# Fitting a nanobody to a bacterial carrier domain

A serine at the start of a helix marks this site, in the kind of motif where carrier domains typically bear their phosphopantetheine arm. The target is a bacterial carrier domain-containing protein, and the binder is a nanobody. All structures and effects on binding described here come from calculation, not experiment.

Target sequence: MQNAETANSELFKDVVQLIVEAVNLRGVDASTLTPETSLREGGLELDSIDILEIVVTIEHRYGVKIANAEDGKKHFRNLGSIAEFVRQHRVQP

Starting nanobody: QVQLVESGGGSVQAGGSLRLSCAASGSDLEDLQVGWFRQAPGKEREGVAALIEWADTQYYADSVKGRFTVSLDNAKNTVYLQMNSLKPEDTALYYCAASEDYSAGLLSVSRYDYWGQGTQVTVSA

Co-folded model of the target and the binder:
Amino acid sequence: MQNAETANSELFKDVVQLIVEAVNLRGVDASTLTPETSLREGGLELDSIDILEIVVTIEHRYGVKIANAEDGKKHFRNLGSIAEFVRQHRVQP
Amino acid sequence: QVQLVESGGGSVQAGGSLRLSCAASGSDLEDLQVGWFRQAPGKEREGVAALIEWADTQYYADSVKGRFTVSLDNAKNTVYLQMNSLKPEDTALYYCAASEDYSAGLLSVSRYDYWGQGTQVTVSA
């Protein structure tokens, strides 16, 4: 339980750092970002090209694959949904 | 496994409009990265527009931005290219293409695995 929560917290921070770098979020303090932070309106307010860059970066970094539109919509809504997707599907040793 | 069939090409005067269609079978276009490409005589095939429906991604070459619009009809599994304010320079064979992998190289020919046979667009001065 605690080890799983610690591992999930570390994964979330890794995912957030990767996203901040991938779309060059200047002036954003990563410590203010939460699992509920939206990629779009009301959150990071990224455009669709930025979101695509995040998708490609996440797929390459963690060896995951968005197989269809339903999965894309479900997993790429907020920072937490991305981290949970990675947690469940990554092909790490 | 994905089959693509373009239609809607033809001849128009400069300033006119055409709507190209690309009907797909074998996979749903909403799940794919979709692109429109063109090849003018003596030139390399170049990307014109791209779409990833679920990500609201619509991307255009600078030469067509503001004149062309890409869209998808999920019910018909068909992607469209609406071409307005056509110029003689738009004369080309137009291809529909698709990929099962997403890529930031939205207009790169090498990123697309499935191709239609093309439909001719001719714009008279």
């Amino acid at each position: 339980m605690q080890n799983a929560e610690t591992a999930n917290s570390e994964l979330f921070k890794d995912v957030v750092q990767l996203i901040v770098e991938a779309v060059n979020l200047r002036g954003v303090d990563a410590s203010t970002l939460t699992p509920e932070t939206s990629l779009r309106e009301g959150g990071l307010e990224l455009d669709s090209i930025d979101i695509l860059e995040i998708v490609v970066t996440i797929e390459h970094r963690y060896g995951v694959k968005i197989a269809n539109a339903e999965d894309g919509k479900k997993h790429f809504r907020n920072l937490g949904s991305i981290a949970e997707f990675v947690r469940q599907h990554r092909v790490q040793p | 496994q994905v089959q693509l069939v373009e239609s809607g090409g033809g001849s128009v005067q400069a300033g006119g409009s055409l709507r190209l269609s690309c009907a797909a079978s074998g996979s749903d276009l909403e799940d794919l990265q979709v692109g429109w490409f063109r090849q003018a005589p003596g030139k390399e095939r170049e990307g014109v527009a791209a779409l990833i429906e679920w990500a609201d991604t619509q991307y255009y070459a600078d030469s067509v931005k503001g004149r062309f619009t890409v869209s998808l009809d999920n019910a018909k599994n068909t992607v469209y290219l609406q071409m307005n304010s056509l110029k003689p320079e738009d004369t080309a064979l137009y291809y529909c293409a698709a990929s099962e992998d997403y890529s930031a190289g939205l207009l790169s020919v090498s990123r697309y695995d499935y191709w239609g046979q093309g439909t001719q667009v001719t714009v008279s001065a």

Residues are numbered sequentially along each chain, without an antibody numbering scheme. Each round makes substitutions in the nanobody and compares the variant with the parent sequence, the best design up to that point.

## Round 1

What happens with D31W in CDR1 and T57M in CDR2?

Result: The pair is predicted to weaken binding greatly. In the parent, Asp31 rests against target Asn68 and hydrogen-bonds to the backbone of Ala69, while Thr57 grazes target Ser48 and Ile49. The variant cannot be placed reliably. Tryptophan may be too bulky to replace aspartate, but the two effects cannot be separated.

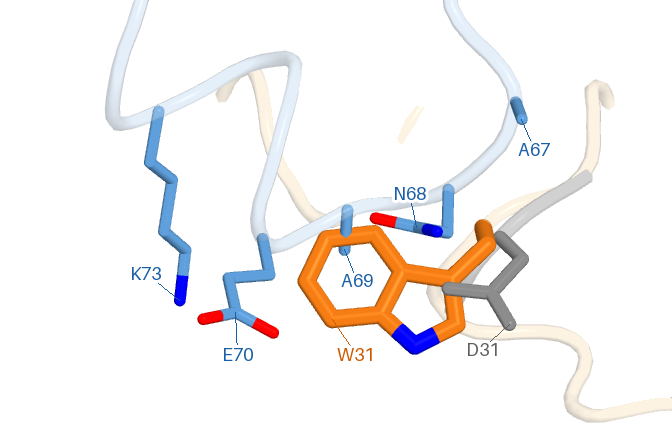
D31W overlaid on the parent's pose near target Asn68 and Ala69, with the old side chain gray, the new one orange and target residues blue. In every panel, a dashed line is a polar contact in that particular model; the text follows the consensus of the predictions, so the two can differ.

## Round 2

How do D56E in CDR2 and E100R in CDR3 fare?

Result: They are expected to help, and they enter the parent sequence. Asp56 has a backbone hydrogen bond to target Ser48; the longer Glu56 instead forms a salt bridge with target Arg40. Arg100 keeps the backbone hydrogen bond to target Lys65 despite the charge reversal. The salt bridge is a plausible cause, though neither substitution is tested alone.

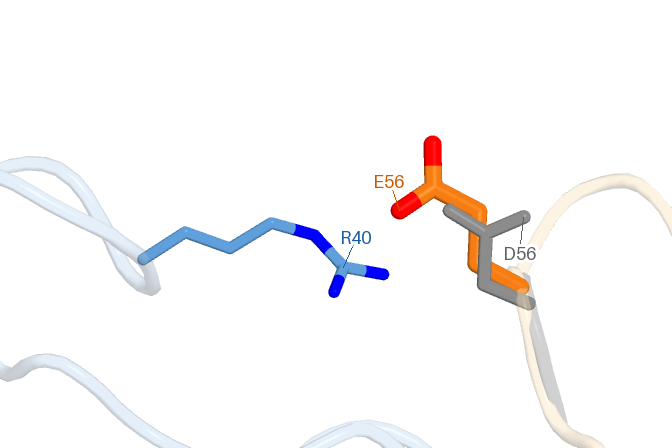
D56E beside target Arg40.

## Round 3

What follows from D31H in CDR1 and D101W in CDR3?

Result: This variant is far inferior by the score. Asp31 normally bonds to the target's Ala69 backbone, and Asp101 forms a salt bridge with target Lys65. With rings replacing both carboxylates, no dependable pose emerges. Tryptophan cannot pair with lysine's charge as aspartate does, which may be part of the cost.

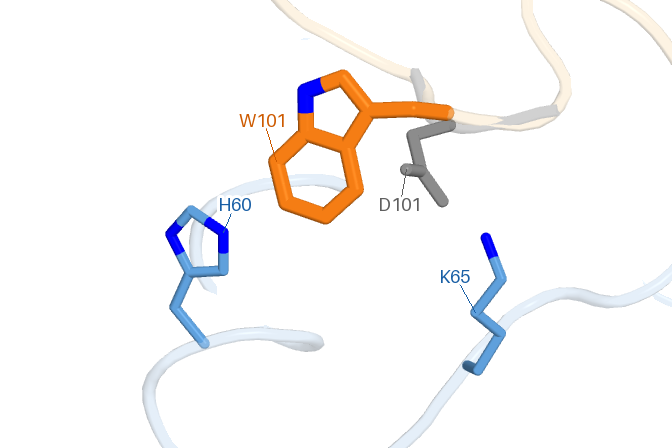
D101W overlaid on the parent's pose near target His60 and Lys65.

## Round 4

What do Q58Y in CDR2 and Y102M in CDR3 do?

Result: Together they are expected to hurt. Neither residue at binder position 58 has a lasting contact with the target. Tyr102 lies against target Ile66, whereas Met102 only brushes target Leu52, Val55 and Val56. A flexible chain may fill this greasy patch less well than a broad ring.

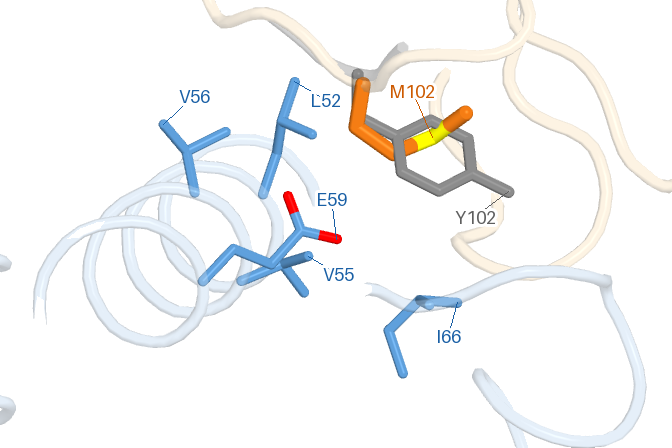
Y102M among target Leu52, Val55, Val56 and Ile66.

## Round 5

How does CDR3 respond to S103K and L106F?

Result: The combination is predicted to be very harmful. In the parent, Ser103 skims target Leu52 and Val56, and Leu106 presses against that same leucine. The variant's position on the target is uncertain. A charge beside nonpolar residues, or a ring crowding the helix, could be responsible.

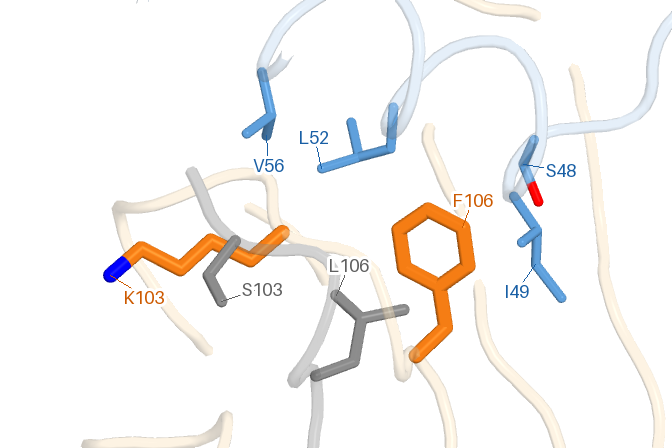
L106F and S103K near target Ile49, Leu52 and Val56.

## Round 6

What is the effect of Y102D alone in CDR3?

Result: It is predicted to weaken binding sharply. Tyr102 covers target Ile66, but with aspartate there the model finds no convincing arrangement. The likely reason is that a short, charged side chain gives up nonpolar contact and is costly to strip of water.

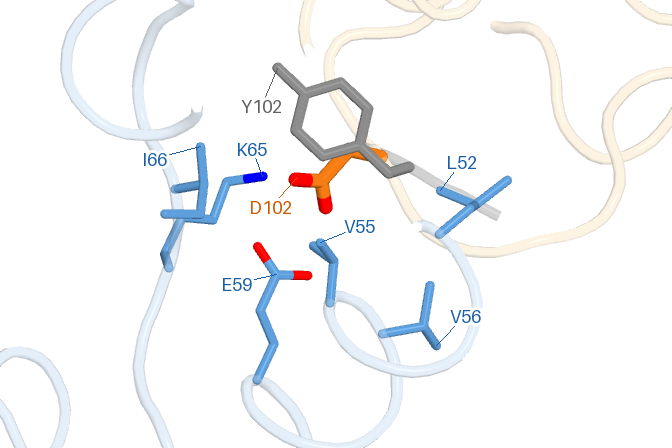
Y102D overlaid on the parent's pose near target Val55, Glu59 and Ile66.

## Round 7

And A104W alone, in the same loop?

Result: The substitution is expected to hurt badly. Ala104 sits lightly by target Leu52, Glu53 and Val56, while Trp104 makes fuller contact with Glu53 and Val56. The added contact does not explain the loss, though the rigid indole may fit awkwardly against the helix.

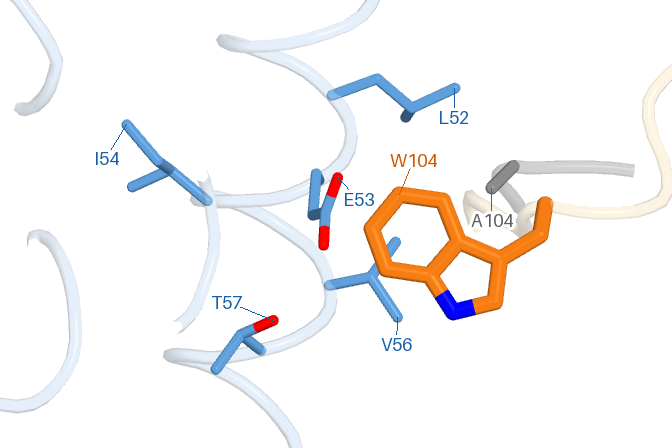
A104W beside target Leu52, Glu53 and Val56.

## Round 8

Where do I52M in CDR2 and Y102I in CDR3 lead?

Result: The variant is inferior by the score. Binder Met52 meets target Leu52 as isoleucine does, and Ile102 keeps target Ile66 while adding Val55. Binder Thr57 settles against target Ser48 and Leu52, but Arg100 loses its backbone bond to target Lys65. A shift in CDR3 may outweigh the added packing.

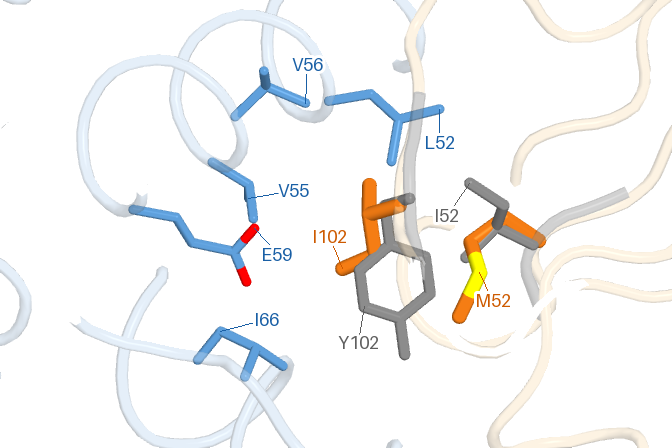
Y102I and I52M near target Leu52, Val55 and Ile66.

## Round 9

What comes of D31N in CDR1 with L106I in CDR3?

Result: These are predicted to weaken binding substantially. Asn31 preserves aspartate's contacts with target Asn68 and Ala69, but Ile106 nearly loses leucine's hold on target Leu52. Binder Glu30 also leaves target Ala69, while Thr57 gains a hydrogen bond to the target's Ser48 backbone. Either the missing charge or isoleucine's different branching could matter.

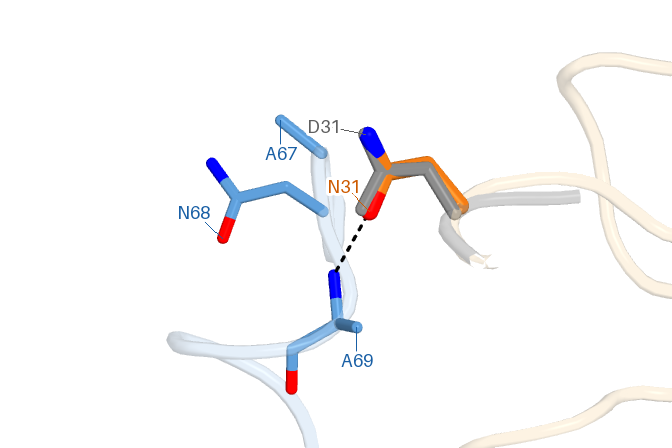
D31N beside target Ala67, Asn68 and Ala69.

## Round 10

What does T57V do by itself in CDR2?

Result: It is predicted to strengthen binding greatly and joins the parent sequence. Thr57 only grazes target Ser48 and Ile49, whereas Val57 sits firmly against Ser48. Binder Ala55 gains a backbone hydrogen bond to that serine, although Trp54 loses contact with target Val55. Swapping a hydroxyl for a methyl preserves shape and probably lets the loop seat closer without burying a polar group.

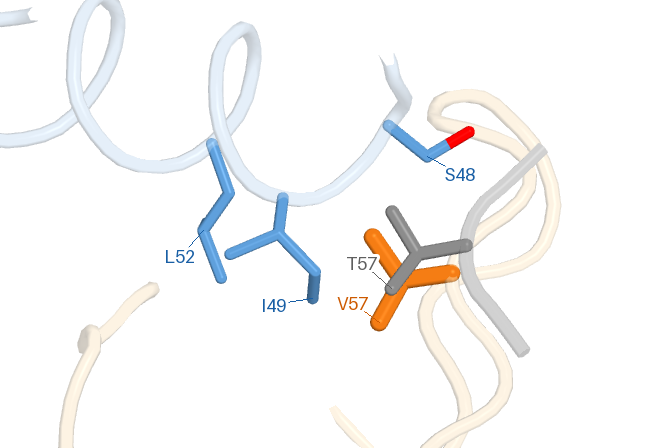
T57V near target Ser48, Ile49 and Leu52.

## Round 11

How does Y59W in CDR2 compare?

Result: It is predicted to be harmless, with no clear gain, so the parent stays. Tyr59 just reaches target Ile49, and the larger Trp59 leans on it more fully. Extra contact at this apparent edge of the site seems to count for little.

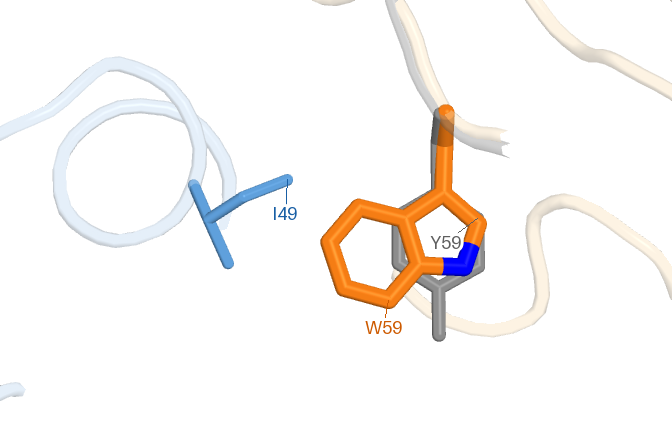
Y59W beside target Ile49.

## Round 12

What happens when CDR3 takes Y102A and L106F?

Result: By the score, the variant is much inferior. Ala102 gives up tyrosine's contact with target Ile66 and only skims Leu52 and Val56. Phe106 keeps target Leu52 and adds Ile49, while binder Trp54 trades target Lys73 for Val55 and Ile66. Removing the tyrosine ring probably leaves a gap, though phenylalanine may share the blame.

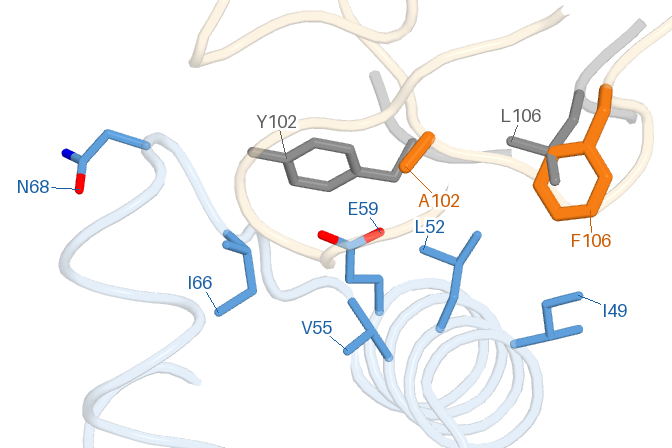
Y102A and L106F near target Ile49, Leu52 and Ile66.

## Round 13

What do W54F and A55N bring to CDR2?

Result: The pair is predicted to be harmful. Phe54 retains tryptophan's contacts with target Ala69, Gly72 and Lys73 and adds Val55. Asn55 keeps the backbone bonds to target Arg40 and Ser48 and adds a side-chain bond to the Ser48 backbone. These contacts leave the decline unexplained; a smaller ring or a partly buried amide might account for it.

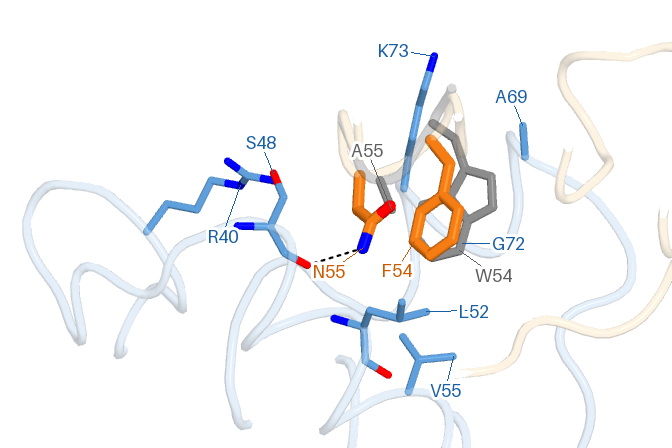
W54F and A55N near target Arg40, Ser48, Ala69 and Lys73.

## Round 14

How do A55L in CDR2 and A104L in CDR3 perform?

Result: They are predicted to be helpful, and both are carried forward. Binder Leu55 keeps alanine's backbone bonds to target Arg40 and Ser48 and now nestles against target Ile51, Leu52 and Val55. Leu104 turns light touches on target Leu52 and Glu53 into close packing. Leucine plausibly fills spare nonpolar space while adapting more easily than tryptophan at 104, but the credit cannot be divided.

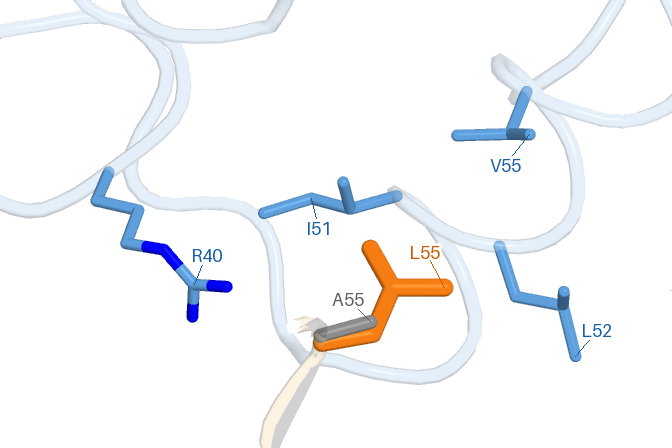
A55L among target Arg40, Ile51, Leu52 and Val55.

## Round 15

What about D28T in CDR1 with V57I in CDR2?

Result: Predicted binding is essentially unchanged, and the parent is retained. Binder position 28 stays clear of the target with either residue. Ile57 keeps valine's contacts with target Ser48 and Ile49 and adds Leu52, while binder Leu55 loses target Val55. The gain and loss may cancel.

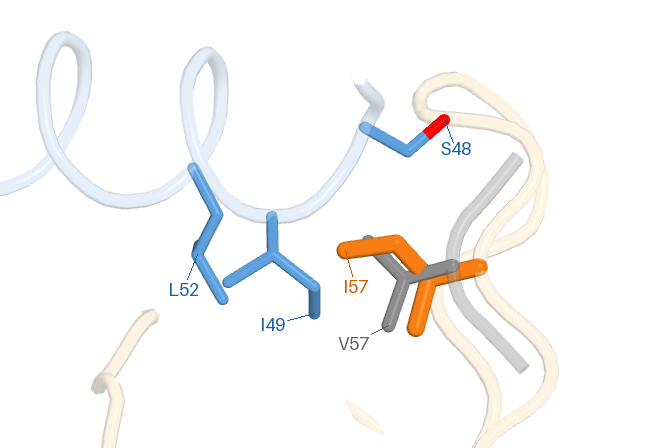
V57I beside target Ser48, Ile49 and Leu52.

## Round 16

What is the effect of D31P in CDR1 and I52P in CDR2?

Result: The prolines are expected to hurt severely. In the parent, Asp31 engages target Asn68 and Ala69, and binder Ile52 meets target Leu52. The variant has no trustworthy placement. Proline lacks aspartate's hydrogen-bonding side chain and restricts the backbone, so either loop may be distorted.

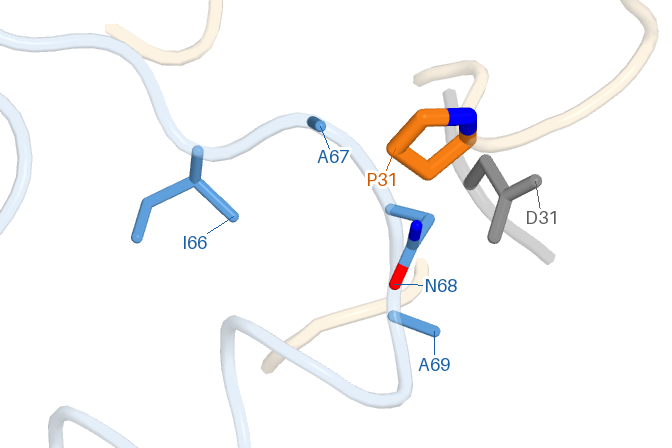
D31P overlaid on the parent's pose near target Asn68 and Ala69.

## What does this target want from a binder?

The best design comes from round 14 and carries A55L, D56E, T57V, E100R and A104L. It is far superior to the start by the score, and its interface is predicted with confidence.

Final nanobody: QVQLVESGGGSVQAGGSLRLSCAASGSDLEDLQVGWFRQAPGKEREGVAALIEWLEVQYYADSVKGRFTVSLDNAKNTVYLQMNSLKPEDTALYYCAASRDYSLGLLSVSRYDYWGQGTQVTVSA

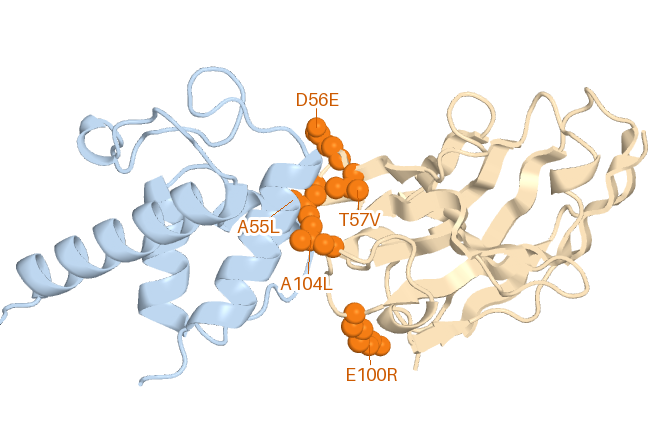
The whole final complex, with the target pale blue, the binder pale orange and side chains that differ from the start as orange spheres.

The predictions favor medium-sized aliphatic side chains around target Leu52, supplied by binder Ile52, Leu55, Leu104 and Leu106. Beside target Ser48 and Ile49, they favor a branched nonpolar residue at binder position 57, where valine gives the clearest single gain. Aromatic rings suit binder Tyr102, over target Ile66, and Trp54, which spans target Ile66, Ala69, Gly72, Lys73 and Phe76.

Polar contacts frame this core. The preferred design pairs binder Glu56 with target Arg40 and binder Asp101 with target Lys65, and keeps Asp31 bonded to the target's Ala69 backbone. The binder's own backbone bonds to target Arg40 and Ser48 through CDR2, and to Lys65 through position 100.

The predictions argue against aspartate at binder position 102 and tryptophan at 104. Every variant replacing Tyr102, Asp31 or Leu106 also scores lower, although the last two are only ever changed alongside other residues. Added contact alone is a poor guide: the modelled gains come with modest side-chain changes that suit the neighboring target surface.